The target is flavoredoxin.

Target sequence: MNQLDYTDKMDLVTRQLGNGGVFLNTGSLDAPNTMTIGWGSVGVYWGKPVFVVMVRYSRHSFKAINEMKNFTVSIPLHDMKKELGYCGTRTGREGNKFAACGLTAEAAQSVTAPIVGECELHYECKVIAKQSMEPTLVCPDILQRYYGDGDFHTYFYGEIVNCYEK

Starting binder sequence: MKEYDEDDEEDFEELAAEVFAYLINRYGDREGDEDVRRLGGVPTIEDLARQLLEKRGEEVFADIERRER

Co-folded model of the target and the binder:
């Protein structure tokens, strides 16, 4: 395991978000959950390193993030397109989603949410803010293209408390 | 027009990955079958991959966008 500064691999994170996604993990090692995300960012907010993740209200993980106030992001640095695809089409309602998607839940170092053991790059985050989308403040083209069904994202601002490569 | 082999596991997996990458970019996040319920039976990744094996991929993606709107 190689400890990282939050800036060390930001380019890989952004590229992977745009090319098949990454795993957003919630819950605990005893009740783990994961979903696939393709939109987000790493930056500086309130003087802190922050991973911003976006989750639609309808998603199963939405409740877990709100209750647990932490999450992890696991980024594969090798081809995991099959697992990302399965994870994106499976719901936690039907049992242990890690096992169903062929993934191994491992304990994080700093938060209760697990990590994906098969991934190399991990961000462990504590939620320090969230923000609902205000539709009247969003470009109409974006509303029409991405939110015609009214299932808006909430932004979760996760302070990065640990970042490492395994 | 070429016919694709539905039983070719490598062709299927490659096309399924392309469909998934398109969907995650299109939706931003995905978790389970909420999109299926909301959209009234949006084809599974497997169904769309089979369609890509039978058609050009660009036509399948255009069909997905039309059905989502």
């Amino acid at each position: 395991m190689n400890q990282l500064d939050y800036t060390d691999k930001m380019d890989l994170v952004t590229r992977q978000l745009g090319n098949g996604g990454v795993f957003l993990n919630t819950g605990s090692l005893d009740a783990p959950n994961t979903m696939t995300i393709g939109w987000g960012s790493v930056g500086v907010y309130w003087g802190k390193p922050v991973f911003v993740v976006m989750v639609r209200y309808s998603r199963h993980s939405f409740k877990a993030i709100n209750e647990m106030k932490n999450f992890t992001v696991s980024i594969p640095l090798h081809d995991m397109k099959k697992e990302l695809g399965y994870c994106g089409t499976r719901t936690g309602r039907e049992g242990n989603k890690f096992a169903a998607c062929g993934l191994t839940a491992e304990a994080a170092q700093s938060v209760t949410a697990p990590i994906v053991g098969e991934c190399e790059l991990h961000y462990e985050c504590k939620v320090i803010a969230k923000q609902s989308m205000e539709p009247t403040l969003v470009c109409p083209d974006i509303l029409q293209r991405y939110y015609g069904d009214g299932d808006f994202h909430t932004y979760f601002y996760g302070e990065i408390v640990n970042c490492y490569e395994k | 027009m070429k016919e694709y082999d539905e039983d070719d596991e490598e062709d299927f997996e490659e096309l399924a990955a392309e469909v998934f990458a398109y969907l995650i970019n299109r939706y931003g996040d995905r978790e389970g079958d909420e999109d299926v319920r909301r959209l009234g039976g949006v084809p599974t990744i497997e169904d769309l991959a089979r369609q890509l094996l039978e058609k050009r991929g660009e036509e399948v993606f255009a069909d997905i966008e039309r059905r989502e709107r």

All structures and outcomes here are computed predictions, not measurements, and real binding may differ.

## Trial 1: R30F + D33E + R56N

The starting binder receives R30F + D33E + R56N, and predicted affinity rises. The original cannot be placed reliably on the target, whereas the variant can. Binder F30 lies against target G88 and forms a backbone hydrogen bond with target T36, while binder E33 pairs its backbone with that of target T89. Binder N56 makes no lasting contact. No single mutation can be credited, and all three are carried forward in the reference, the best design so far.

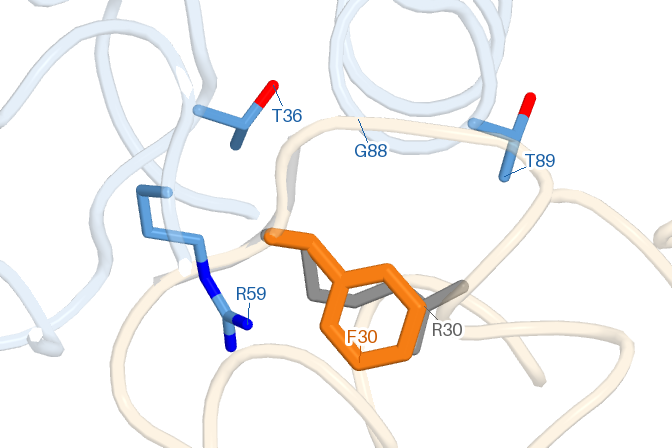
R30F near target T36, R59, G88 and T89, with the old side chain in gray, the new one in orange and target residues in blue. The close-ups each come from a single predicted structure, whose polar contacts are dashed; only those that persist from model to model count as bonds in the text.

## Trial 2: F30E

With F30E in the binder loop, predicted affinity falls. The phenylalanine rests on target G88, but the glutamate variant has no dependable binding mode. Either residue could in principle supply the backbone bond to target T36, so the side chain probably matters, with a charge being a poor substitute for nonpolar surface.

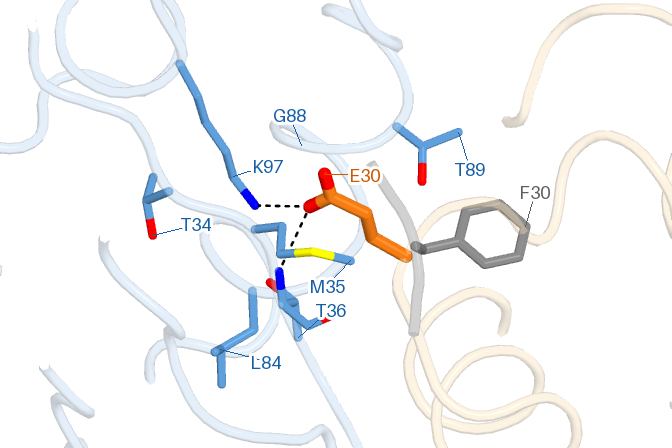
F30E among target residues including M35, T36, L84 and G88.

## Trial 3: D29N

Predicted affinity falls when the loop takes D29N. Binder D29 forms salt bridges with target R56 and R59, sits against M35 and I37, and hydrogen bonds to H153 and the R56 backbone. Asparagine has nearly the same shape and still bonds to target R59 and H153, adding the M54 backbone, but it is neutral. Loss of the salt bridges is the likely cost, although contacts elsewhere also disappear, including that between binder R38 and target D149.

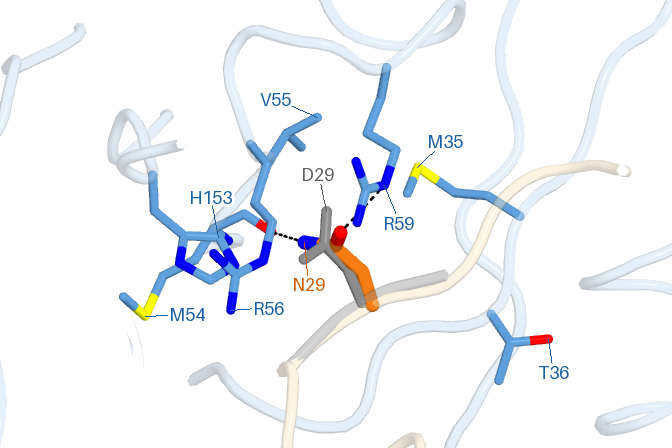
D29N beside target M35, M54, R56, R59 and H153.

## Trial 4: E33K + I45V

The pair E33K + I45V makes predicted affinity fall sharply. In the reference, both binder residues meet target T89, E33 through its backbone and I45 by packing from the third helix. The variant cannot be positioned with confidence. The charge reversal, the shorter hydrophobic side chain or both could be responsible.

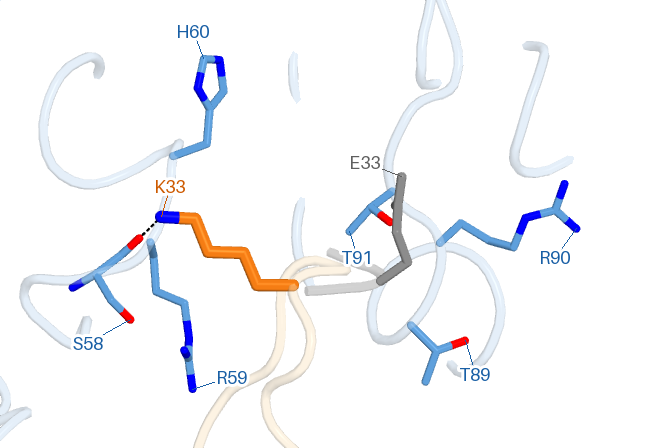
E33K near target R59, H60, T89, R90 and T91.

## Trial 5: V36L

V36L, in the binder's second helix, leaves predicted affinity about the same. Valine and leucine both lean on target T89, so the extra carbon appears to be accommodated without adding anything useful. The reference keeps valine.

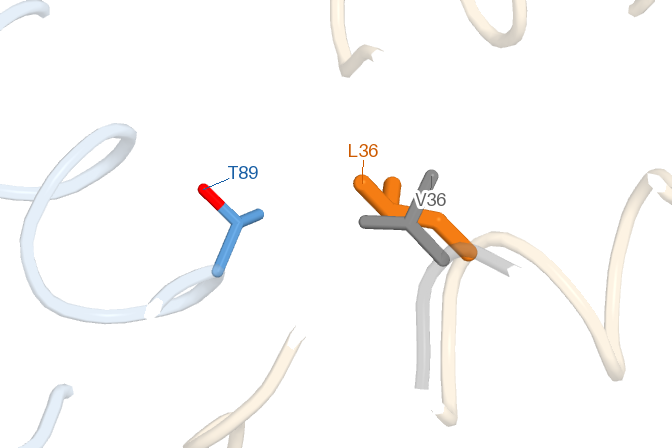
V36L next to target T89.

## Trial 6: D29N + E33I

When D29N + E33I is applied, predicted affinity falls steeply. The reference holds target R56 and R59 through binder D29 and target T89 through binder E33, but the variant has no well-defined placement. Since D29N alone is less damaging, E33I probably adds to the loss. A backbone contact does not explain why, though a branched isoleucine may suit the start of the second helix poorly.

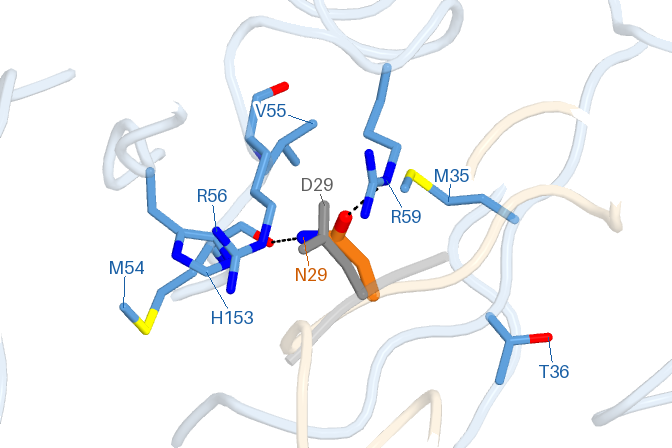
D29N with target M35, R56, R59 and H153 around it.

## Trial 7: D29Y

D29Y brings a large fall in predicted affinity, and no reliable complex emerges. Tyrosine removes the charge that pairs with target R56 and R59 and brings a bulky ring to a closely surrounded position. The milder effect of asparagine suggests that size matters here as well as charge.

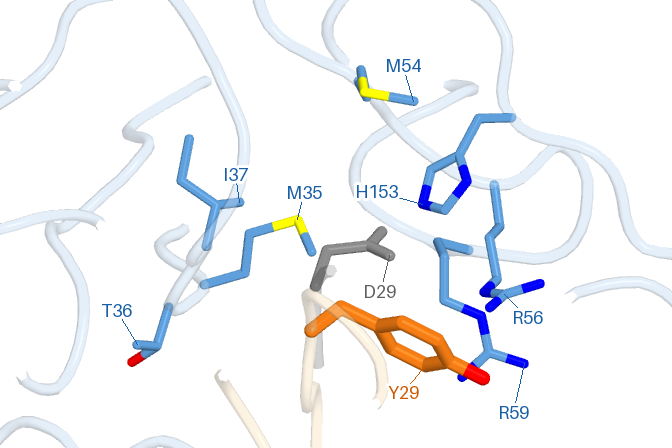
D29Y among target M35, I37, R56, R59 and H153.

## Trial 8: E31D

Shortening a loop side chain with E31D makes predicted affinity rise sharply. Aspartate retains the glutamate's hydrogen bonds to target H60, S61 and G88, gives up the bond to N33 and some packing, and gains a salt bridge with target K97. Nearby, binder D29 now touches target V55, and binder D35 meets target R59. The shorter side chain seems to position the same charge better and let the loop settle closer. This variant becomes the reference.

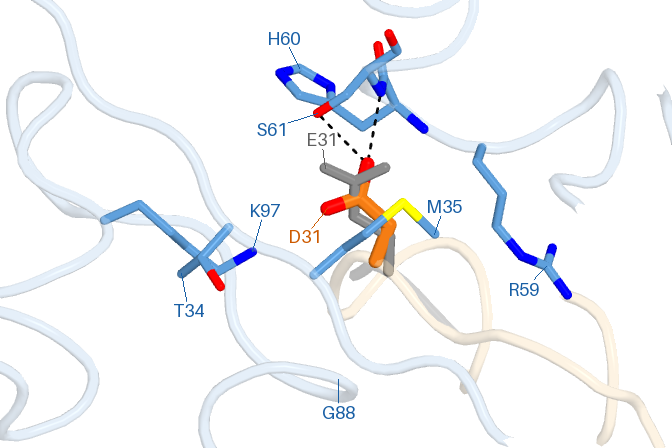
E31D beside target R59, H60, S61, G88 and K97.

## Trial 9: R67K

After R67K, near the end of the binder's third helix, predicted affinity falls. Arginine lies against target N19 and hydrogen bonds to it, despite the like charge of target K81 nearby. Lysine makes no persistent contact, and the salt bridge from binder E59 to target R145 also goes. Positive charge alone appears insufficient without arginine's reach and hydrogen-bonding group.

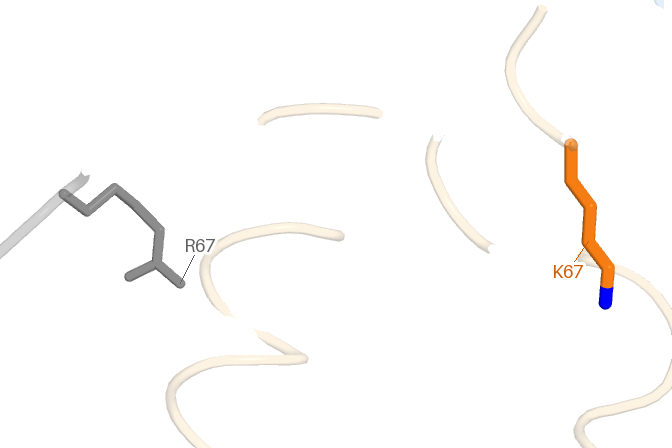
R67K, with the old binder overlaid on the new pose and no target residue close enough to draw.

## Trial 10: R26P + F30Y

Predicted affinity falls a long way with R26P + F30Y. Binder R26 touches target R145 and Y146 and bonds to the R145 backbone, while binder F30 meets target T36 and G88. The variant's position on the target is uncertain. Proline could disrupt the first helix, and the tyrosine hydroxyl could be hard to accommodate, but their effects cannot be separated.

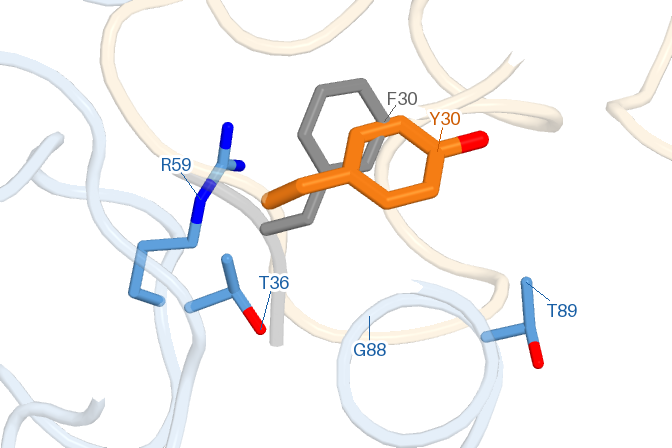
F30Y near target T36, R59, G88 and T89.

## Trial 11: E33T + R67L

Combining E33T + R67L produces a steep fall in predicted affinity. Binder position 33 exchanges its backbone bond with target T89 for a hydrogen bond to T91. Binder L67 only grazes target G18 and N19, losing the arginine's hydrogen bond. A salt bridge appears between binder E46 and target R90, while that between binder E59 and target R145 is lost. The new contacts apparently fail to replace the old.

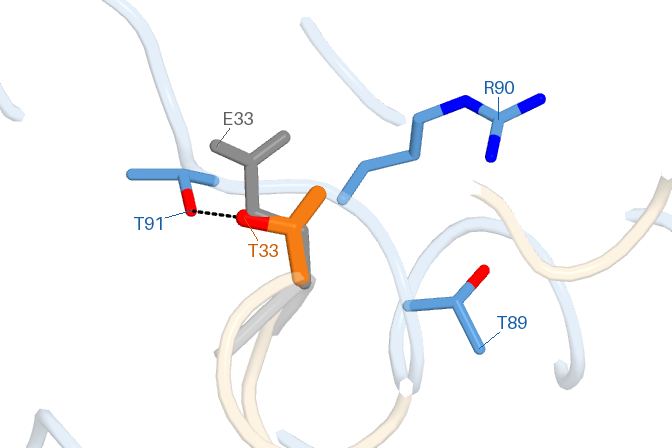
E33T beside target T89, R90 and T91.

## Trial 12: E18D

With E18D in the first helix, predicted affinity is essentially unchanged. Aspartate no longer packs against target K81 but preserves the salt bridge, suggesting that either acid serves at this site. The reference retains E18.

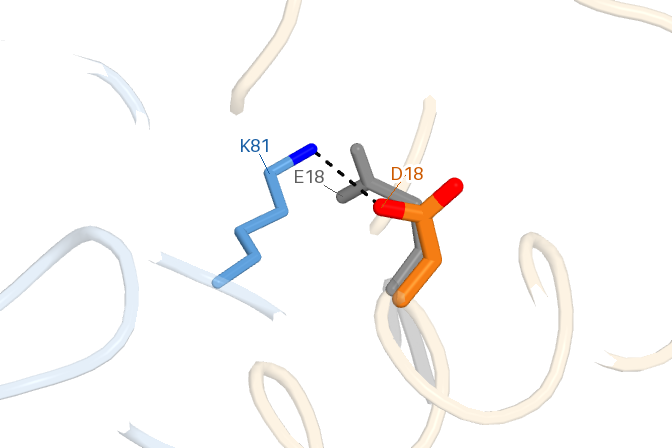
E18D next to target K81.

## Trial 13: R67S

The mutation R67S causes predicted affinity to fall. Serine is probably too short to reach target N19 as arginine does, and it finds no stable partner. Target R145 switches its salt bridge from binder E59 to E65, and binder E18 loses its packing against target K81.

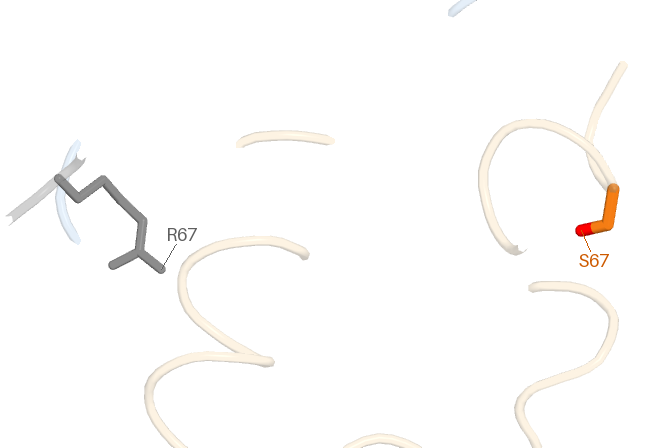
R67S, with the old binder superimposed on the new pose and no target residue within drawing range.

## Trial 14: F20K + I45A

Under F20K + I45A, predicted affinity falls heavily, and no convincing bound arrangement remains. Binder F20 in the first helix covers target T36, L84, G85, G88 and T89, and binder I45 also rests on T89. Placing a charge on this uncharged patch while trimming the packing beside it plausibly explains the loss, though neither mutation is isolated.

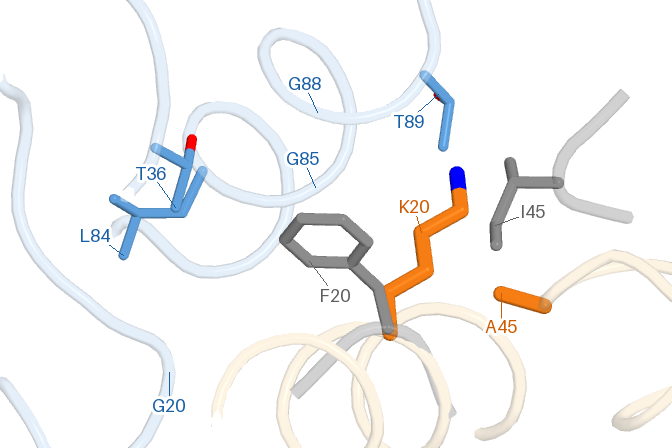
F20K + I45A near target T36, L84, G85, G88 and T89.

## Trial 15: F20M

Predicted affinity falls with F20M. Methionine keeps the contacts with target G85, G88 and T89 but loses T36 and L84. Glycines leave the target backbone exposed, and a broad, flat ring probably covers that surface better than a flexible chain does.

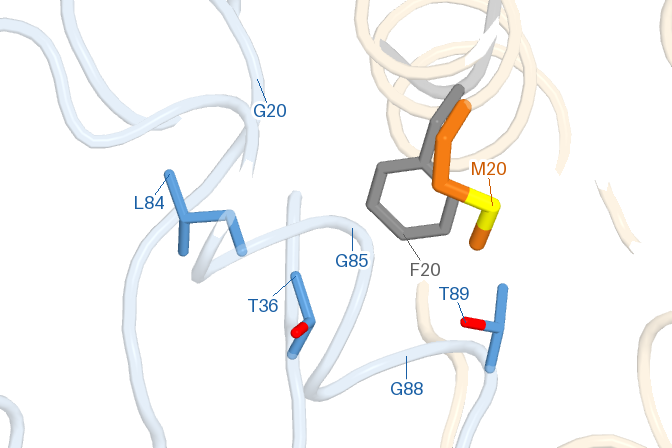
F20M beside target T36, L84, G85, G88 and T89.

## Trial 16: A21E + F30M + V36Y

The binder takes A21E + F30M + V36Y, and predicted affinity falls. Binder M30 and Y36 preserve their predecessors' contacts with target T36, G88 and T89. Where binder A21 merely brushes target G20, E21 lies against N19, and binder R67 stops packing there. Competition around target N19 is possible, but other contacts also shift, and no one mutation can be blamed.

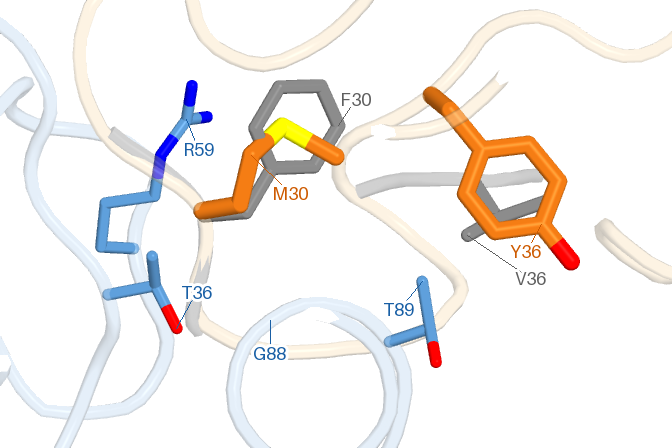
F30M + V36Y near target T36, R59, G88 and T89.

## Trial 17: R67L

On its own, R67L makes predicted affinity fall. The leucine side chain cannot hydrogen bond to target N19 and stays largely clear of the target. As with lysine and serine, the bridge from binder E59 to target R145 disappears too. The fall is smaller than with E33T + R67L, implying that E33T contributes to that pair's loss.

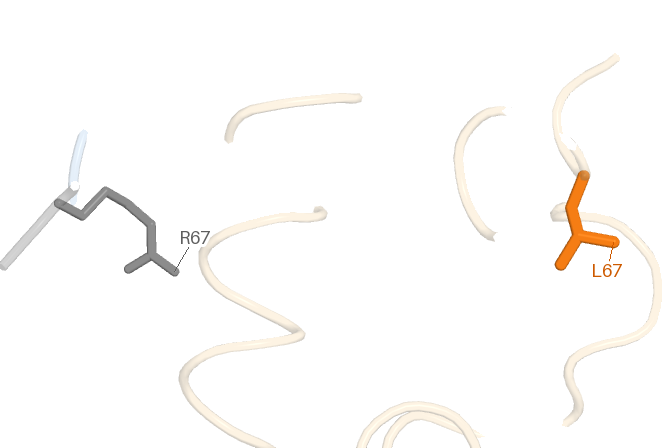
R67L, with the old binder laid over the new pose and no target residue near enough to show.

## Trial 18: E6L + E68N

With E6L + E68N, near the two ends of the binder, predicted affinity rises. Neither glutamate contacts the target consistently, nor does L6, and N68 only skims target K81. The contacts do not explain the gain or show which mutation provides it. Both are kept.

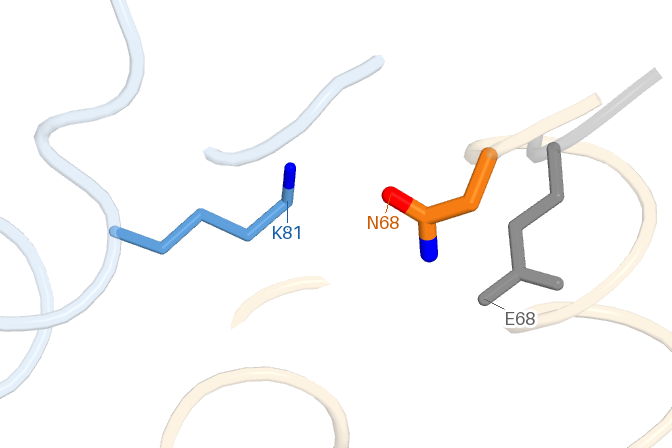
E68N near target K81.

## The resulting design

The best design overall carries E6L + R30F + E31D + D33E + R56N + E68N. Its predicted affinity is far above that of the start, and its interface is modelled with confidence.

Final binder sequence: MKEYDLDDEEDFEELAAEVFAYLINRYGDFDGEEDVRRLGGVPTIEDLARQLLEKNGEEVFADIERRNR

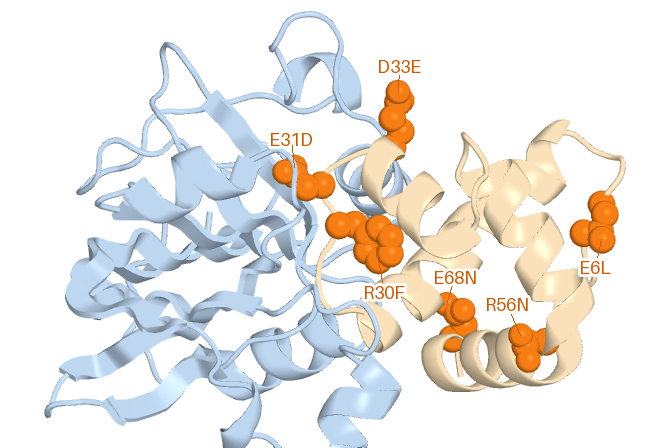
The final complex, with the target in pale blue, the binder in pale orange and side chains that differ from the start as orange spheres.

## What the target asks of a binder

The predictions favor an interface built around binder residues 28 to 33, whose backbone bonds to target T36, G38, W39, G88 and T89. Within this stretch they favor short acids: D29 between target R56 and R59, and D31 beside target H60, S61 and K97. Phenylalanine is preferred at binder position 30, against target G88. Glutamate appears best at 33, although it is only ever changed alongside other residues.

Around the loop, the predictions favor an aromatic binder F20 over the target surface from L84 to T89, nonpolar residues at 36 and 45 against target T89, and arginine at 67 reaching target N19. Leucine is tolerated at binder position 36, and either acid at 18 can pair with target K81.

They disfavor neutralizing or enlarging binder D29, lengthening D31, putting a charge at 30, removing the ring at 20 and replacing R67, even with lysine.